The binder covers a mostly helical surface of a bacterial oxaloacetate tautomerase, where charged side chains lie among small nonpolar patches and a short proline-containing loop. The binder is an antibody Fv, numbered sequentially along each chain. All structures and outcomes here are computed, and none has been confirmed by experiment.

Target sequence: MPLTHISMRQGKSEAYRQAIFDSLCRALHETFGVPEDNQFMTIHEHAPGNFRYGPSYLGIQRSDDLLFIQITANNTRTIEQKQALYRRIQGLLSESPGVRPEDVFINLIEVEKENWSLGNGMAQYA

Starting design: VH: QVQLVQSGAEVKKPGASVKVSCKAFGYKFTSYIIHWVRQAPGQGLEWVGWIHPHLDVTNYAQKFQGRVTMTRDTSISTAYMELSRLRSDDTAVYYCAREGGWYGRLDIWGQGTMVTVSS VL: DIQMTQSPSSVSASVGDRVTIACRASESVVILLNWYQQRPGKAPQLLIYAASNLHSGVPSRFSGSGSGTDFTLTINSLQPEDFATYYCQQSLGGPVTFGGGTKLEIK

Predicted structure:
Amino acid sequence: MPLTHISMRQGKSEAYRQAIFDSLCRALHETFGVPEDNQFMTIHEHAPGNFRYGPSYLGIQRSDDLLFIQITANNTRTIEQKQALYRRIQGLLSESPGVRPEDVFINLIEVEKENWSLGNGMAQYA
Amino acid sequence: QVQLVQSGAEVKKPGASVKVSCKAFGYKFTSYIIHWVRQAPGQGLEWVGWIHPHLDVTNYAQKFQGRVTMTRDTSISTAYMELSRLRSDDTAVYYCAREGGWYGRLDIWGQGTMVTVSS
Amino acid sequence: DIQMTQSPSSVSASVGDRVTIACRASESVVILLNWYQQRPGKAPQLLIYAASNLHSGVPSRFSGSGSGTDFTLTINSLQPEDFATYYCQQSLGGPVTFGGGTKLEIK
């Protein structure tokens, strides 16, 4: 069960943002086995003054098109599945909406299954 | 009824360029990425690159970077691959293929275009 | 780049035989592995996607298995139309890459 937050600079079209959602949905499905109807995501658009990044940290040349992608998921995946997720997210985003590899920044946060309440005040995974 | 139809065979001299076309039928052209894959005589399949027809975004194999250009004309549902500065080892059948559905599968292939580079 | 190695490079078999073709990835591709059939003089055709799913219209004598780095294509009870070259392809990331092919010839 992933919860995904995407932070980006304002100024992209709705079609661009929908492509981001679709690419992340596909990546999570293909590499983590997440069902299509189990996708929970938000995009957070920021004015220029509210968006800061390291332009060349670790020798990676980033641009204002940078996406911060934070995914919270259960701690049930192998390191191989996680590495595949990172690669697949980057690959699909470069296909649609055309984000450069250098502008895909991913943080995966793993939690215990008991740390979810998906509605009605219940812990559905516990 | 879903198909990709490619332009006819080409014979070129070294140093020339070739432009192969790939016309889509029976589906929404702009919704699917088109890959280009080549096969030298008696050899395996080699990926050249892809184009996203709606976004006009491309990605090329490193080997072809700087020599290949992929374009499209959405009004006639046609993708193009142009390869410049041809060499004899560019002799191959060039295929276009649609990436359909999930998992990066190439579900529809064109019939192929033979490009022969000889002096 | 993720390198795909197929074995054997060729196999001779008779109609009715069972054949297994192997494909190994240089690093894990999870289940992002597709199989294609290419008959002589024809374009490749999708057989199996995501390691084990039969593409629409593919006969049930074809099956795929594996995950991670090791994958197999199995053909049960070979038919005359199955004599072709078979390619695996990974779609996880980096450039798309294909195996070198396995040619299945009539004995």

Binder residues are marked heavy-chain or light-chain, and unmarked residues belong to the target. In the starting design, the second heavy-chain binding loop (CDR-H2) lies along Ser94 to Gly98, while CDR-H3 meets Cys25, Arg26, His29, Glu30 and Glu36. The light chain reaches Glu30 and the helix bearing Glu80, Ala84, Arg87 and Arg88. Each round compares one substitution with the baseline, the best design up to that point.

Round 1 makes light-chain Ser28→Arg in CDR-L1, where the serine rests against Glu80. The variant ranks far lower and is set aside. It cannot be placed reliably on the target, so no contact explains the drop, but a nearby acidic residue is evidently not enough to favor arginine.

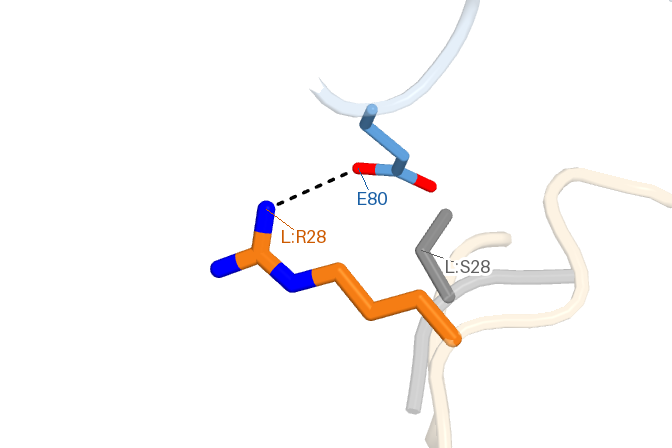
Light-chain Ser28→Arg beside Glu80, with the old side chain in gray, the new one in orange and the target in blue. Throughout, dashed lines are the polar contacts of just the one model drawn; the text goes by what most predictions agree on, which may be fewer bonds.

In round 2, heavy-chain Leu55→Phe changes a CDR-H2 residue that lies against Ser96 and Pro97. Predicted binding is stronger, and this variant becomes the baseline. Phenylalanine keeps those contacts and extends to Ala15, Tyr16 and Ala19, so its larger ring probably buries nonpolar surface that leucine leaves uncovered.

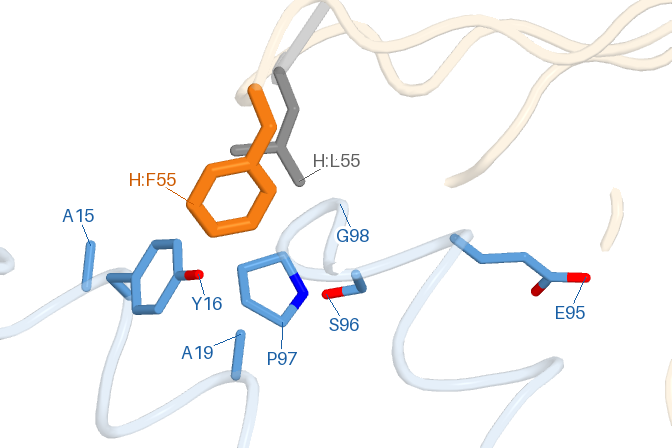
Heavy-chain Leu55→Phe with Ala15, Tyr16, Ala19 and the stretch from Glu95 to Gly98.

Round 3 introduces heavy-chain Gly104→Tyr in CDR-H3, where glycine only grazes Arg26, Glu30 and Arg88. By the model, this variant is far less likely to bind, and glycine stays. No dependable complex emerges. There may be no room for a ring, or the loop may need glycine's backbone freedom.

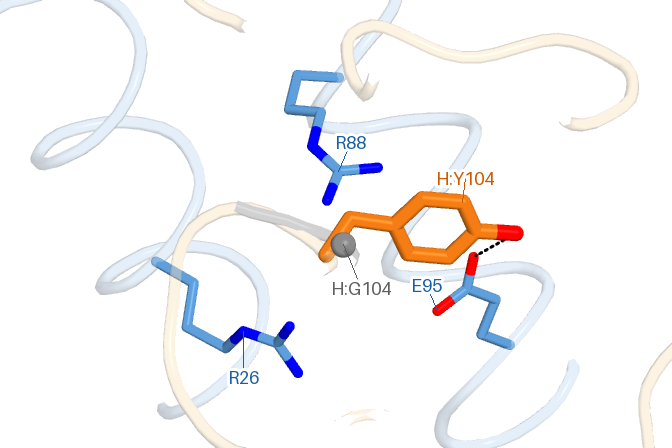
Heavy-chain Gly104→Tyr with Arg26, Arg88 and Glu95.

Round 4 tests heavy-chain His52→Asn at a CDR-H2 position touching Ser96. The variant ranks higher and is carried forward. Asparagine forms a hydrogen bond to the backbone of Glu95, while heavy-chain Phe55 loses its contact with Ser96. A well-placed amide seems to be worth more here than the packing given up.

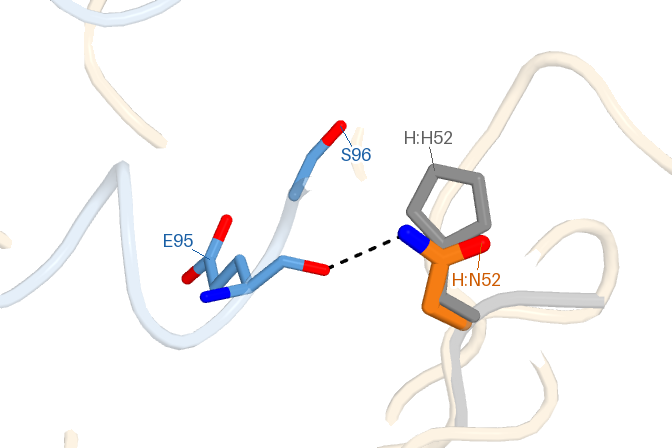
Heavy-chain His52→Asn next to Glu95 and Ser96.

In round 5, light-chain Leu92→Trp replaces a CDR-L3 side chain seated against Ala84 and Arg87. Predicted binding is much weaker, so the baseline stands. The variant's placement is uncertain, but the indole may be too bulky to fit against this helix.

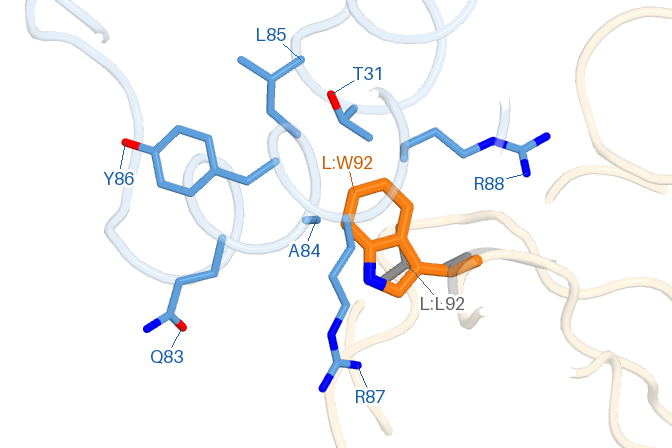
Light-chain Leu92→Trp, superimposed on the earlier design's pose, with Thr31 and Gln83 to Arg88.

Round 6 makes heavy-chain Tyr103→Leu in CDR-H3. The tyrosine hydrogen-bonds to His29 and lies against Glu30, to which its backbone also forms a hydrogen bond. The variant ranks far lower and is dropped. No trustworthy binding arrangement is found, plausibly because leucine offers neither the hydroxyl nor the flat ring.

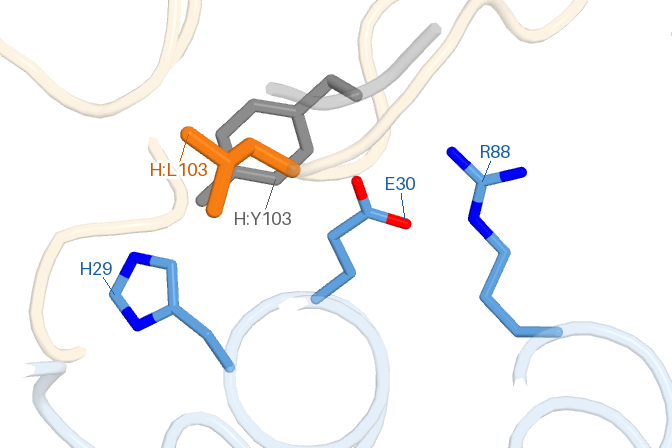
Heavy-chain Tyr103→Leu with His29, Glu30 and Arg88.

Round 7 examines heavy-chain Val57→His in CDR-H2, where valine sits against Gly98. This design is predicted to bind much more weakly and is not kept. Histidine instead touches and hydrogen-bonds to Asp22, and heavy-chain Phe55 loses contact with Tyr16. The new polar interaction apparently fails to repay the disturbed packing.

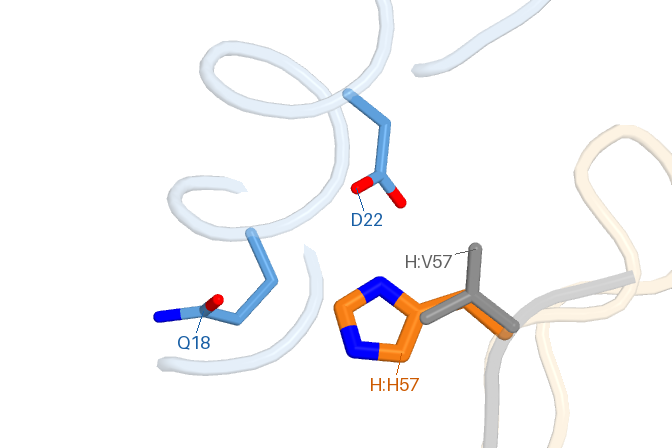
Heavy-chain Val57→His near Gln18 and Asp22, with the earlier binder superimposed on the new pose.

In round 8, heavy-chain Val57→Thr puts a hydroxyl in place of a methyl on the same residue facing Gly98. Predicted binding is far weaker, and valine remains. Threonine hydrogen-bonds to Asp22, and the binder shifts on the target. Because threonine is nearly the shape of valine, the two substitutions together suggest that polarity, more than size, is the difficulty here.

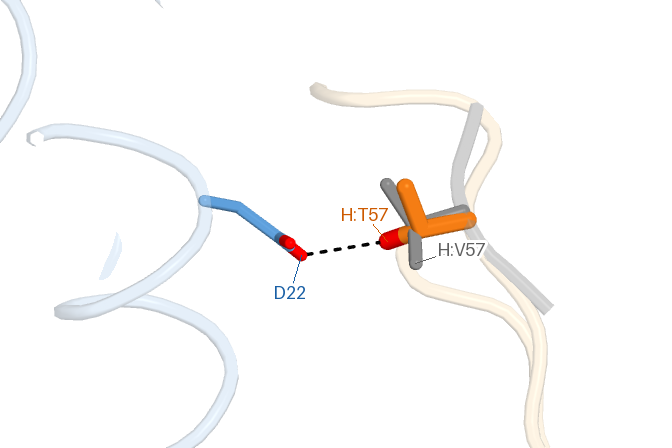
Heavy-chain Val57→Thr near Asp22, with the earlier binder superimposed on the new pose.

Round 9 tries heavy-chain Tyr103→Val, replacing the ring that engages His29 and Glu30. The model makes this variant much less likely to bind, leaving the baseline unchanged. Its contacts cannot be assigned with confidence. As with leucine, hydrophobicity alone appears to be a poor substitute for tyrosine's reach and hydrogen bonding.

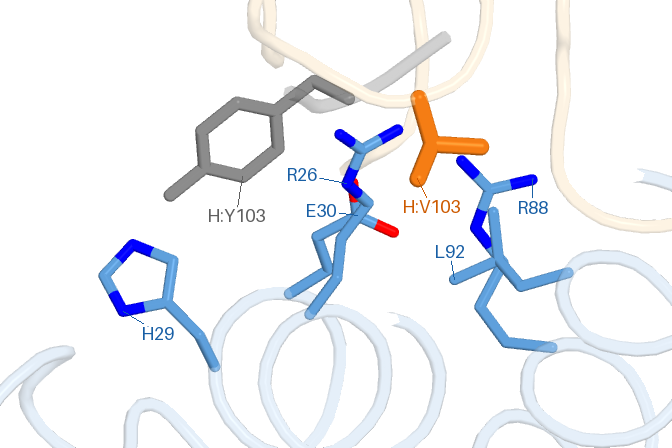
Heavy-chain Tyr103→Val with the target's Arg26, His29, Glu30, Arg88 and Leu92.

Round 10 introduces heavy-chain Gly101→Lys in CDR-H3, where glycine makes only glancing contact with Arg26. The variant is predicted to bind more tightly and becomes the baseline. Lysine forms a salt bridge with Glu36, and its backbone hydrogen-bonds to Arg26. The gain likely reflects a long, positive side chain reaching an acidic partner, perhaps helped by firmer anchoring of the loop.

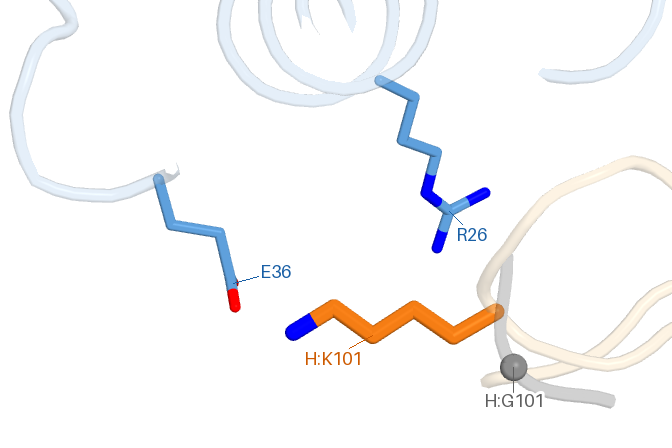
Heavy-chain Gly101→Lys with Arg26 and Glu36.

In round 11, heavy-chain Trp50→Leu alters a CDR-H2 residue that covers Ser94 and Glu95. Predicted binding is essentially unchanged, and the baseline keeps tryptophan. Leucine retains the Glu95 contact, while heavy-chain Val57 now touches Glu95 and light-chain Ile2 touches Arg87. These adjustments may offset the loss of the large ring.

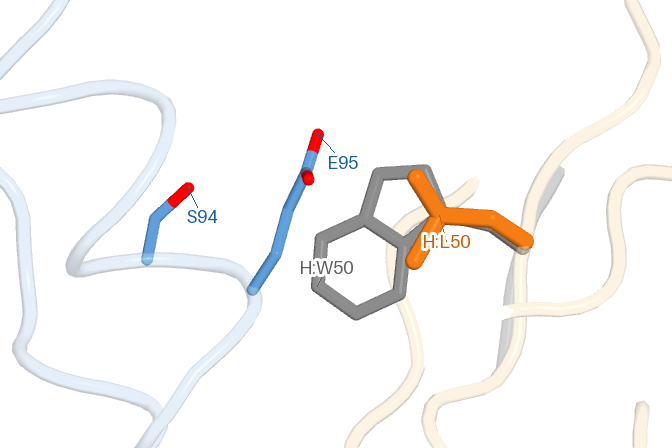
Heavy-chain Trp50→Leu beside Ser94 and Glu95.

Round 12 makes heavy-chain Tyr103→Ser at the position contacting His29 and Glu30. The variant ranks lower and is set aside. The backbone hydrogen bond to Glu30 survives, but the side-chain contacts disappear. Serine has a hydroxyl too, yet is presumably too short to deliver it to His29.

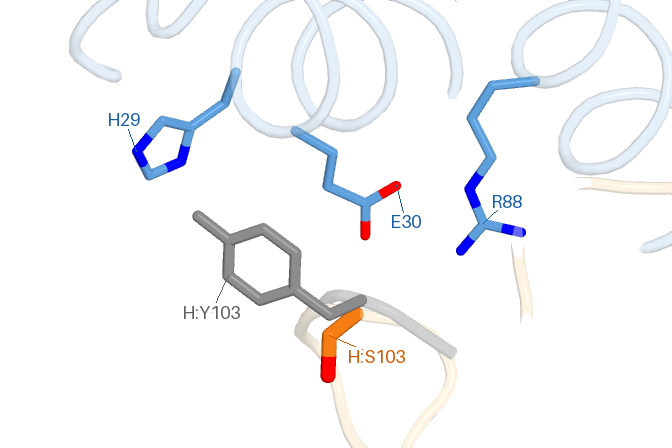
Heavy-chain Tyr103→Ser with His29, Glu30 and Arg88.

In round 13, heavy-chain Tyr103→Lys exchanges that same partner of His29 and Glu30 for a flexible, charged side chain. Predicted binding is much weaker, and tyrosine is retained. Lysine keeps only the backbone bond to Glu30 and forms no salt bridge with it, while light-chain Ile2 gains contact with Arg87. The replacements at this position all point to a need for tyrosine's ring and hydroxyl, although the contacts do not explain why serine costs least.

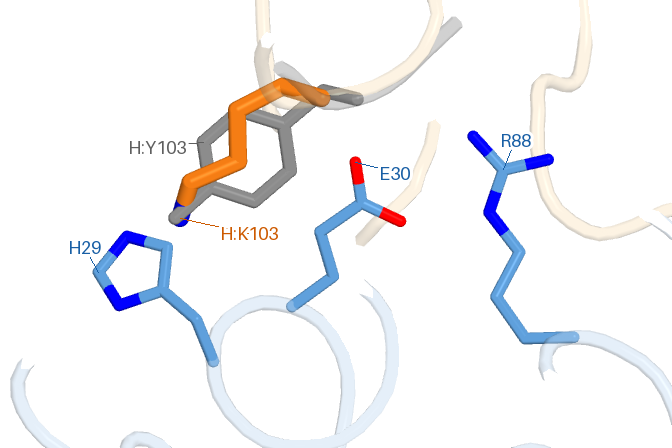
Heavy-chain Tyr103→Lys with His29, Glu30 and Arg88.

Round 14 tests light-chain Leu92→Ser, where leucine leans on Ala84 and Arg87. By the model, the variant is less likely to bind, and it is not adopted. Serine hydrogen-bonds to Arg87, and light-chain Ser28 gains a backbone hydrogen bond to the same residue, but leucine's packing is gone. Taken with the tryptophan result, this suggests a site suited to a medium-sized nonpolar group.

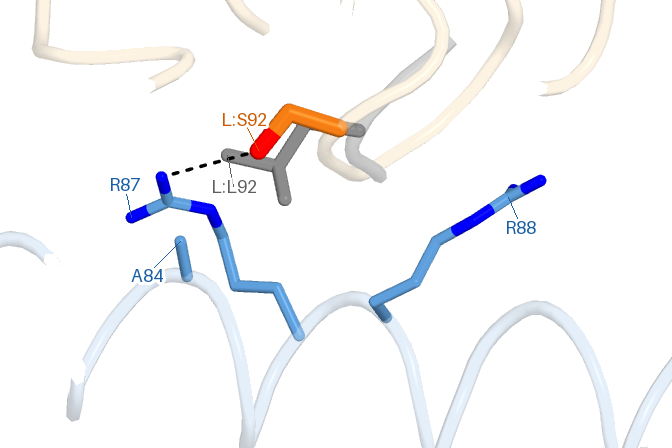
Light-chain Leu92→Ser with Ala84, Arg87 and Arg88.

The best design of the series carries heavy-chain Leu55→Phe, His52→Asn and Gly101→Lys, with the light chain unchanged. It ranks far higher than the starting design, and its interface is predicted with confidence.

Final design: VH: QVQLVQSGAEVKKPGASVKVSCKAFGYKFTSYIIHWVRQAPGQGLEWVGWINPHFDVTNYAQKFQGRVTMTRDTSISTAYMELSRLRSDDTAVYYCAREGKWYGRLDIWGQGTMVTVSS VL: DIQMTQSPSSVSASVGDRVTIACRASESVVILLNWYQQRPGKAPQLLIYAASNLHSGVPSRFSGSGSGTDFTLTINSLQPEDFATYYCQQSLGGPVTFGGGTKLEIK

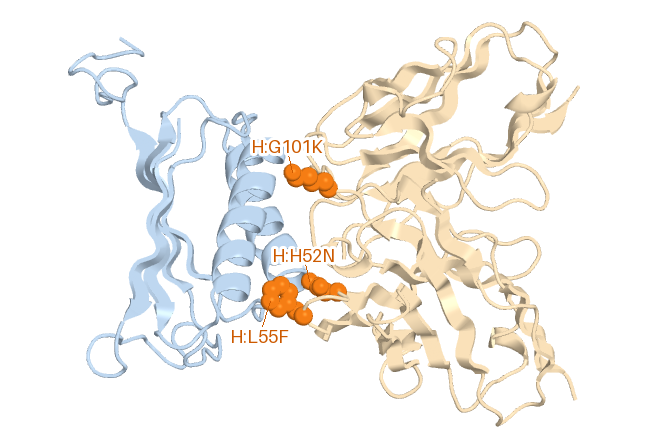
The whole final complex, with the target in pale blue, the binder in pale orange and the side chains that differ from the start as orange spheres.

Against this target, the predictions favor a CDR-H2 that combines nonpolar packing with a well-placed hydrogen bond. That means an aromatic ring at heavy-chain 55 spanning Pro97 and the Ala15 to Ala19 patch, an amide at heavy-chain 52 for the Glu95 backbone, and a small nonpolar residue at heavy-chain 57 against Gly98. Heavy-chain 50 accepts tryptophan or leucine. In CDR-H3 they favor lysine at heavy-chain 101 for Glu36, tyrosine at heavy-chain 103 for His29 and Glu30, and glycine at heavy-chain 104. Light-chain 92 does best with leucine against Ala84 and Arg87. The packing of heavy-chain Trp102 and the salt bridge from light-chain Glu27 to Arg87 also feature in the modelled interface, though no round tests them.

The predictions disfavor bulky replacements at light-chain 28, light-chain 92 and heavy-chain 104, as well as every tested replacement of heavy-chain Tyr103. They also argue against trading nonpolar packing at heavy-chain 57 or light-chain 92 for a polar side chain, even one that finds a hydrogen-bond partner.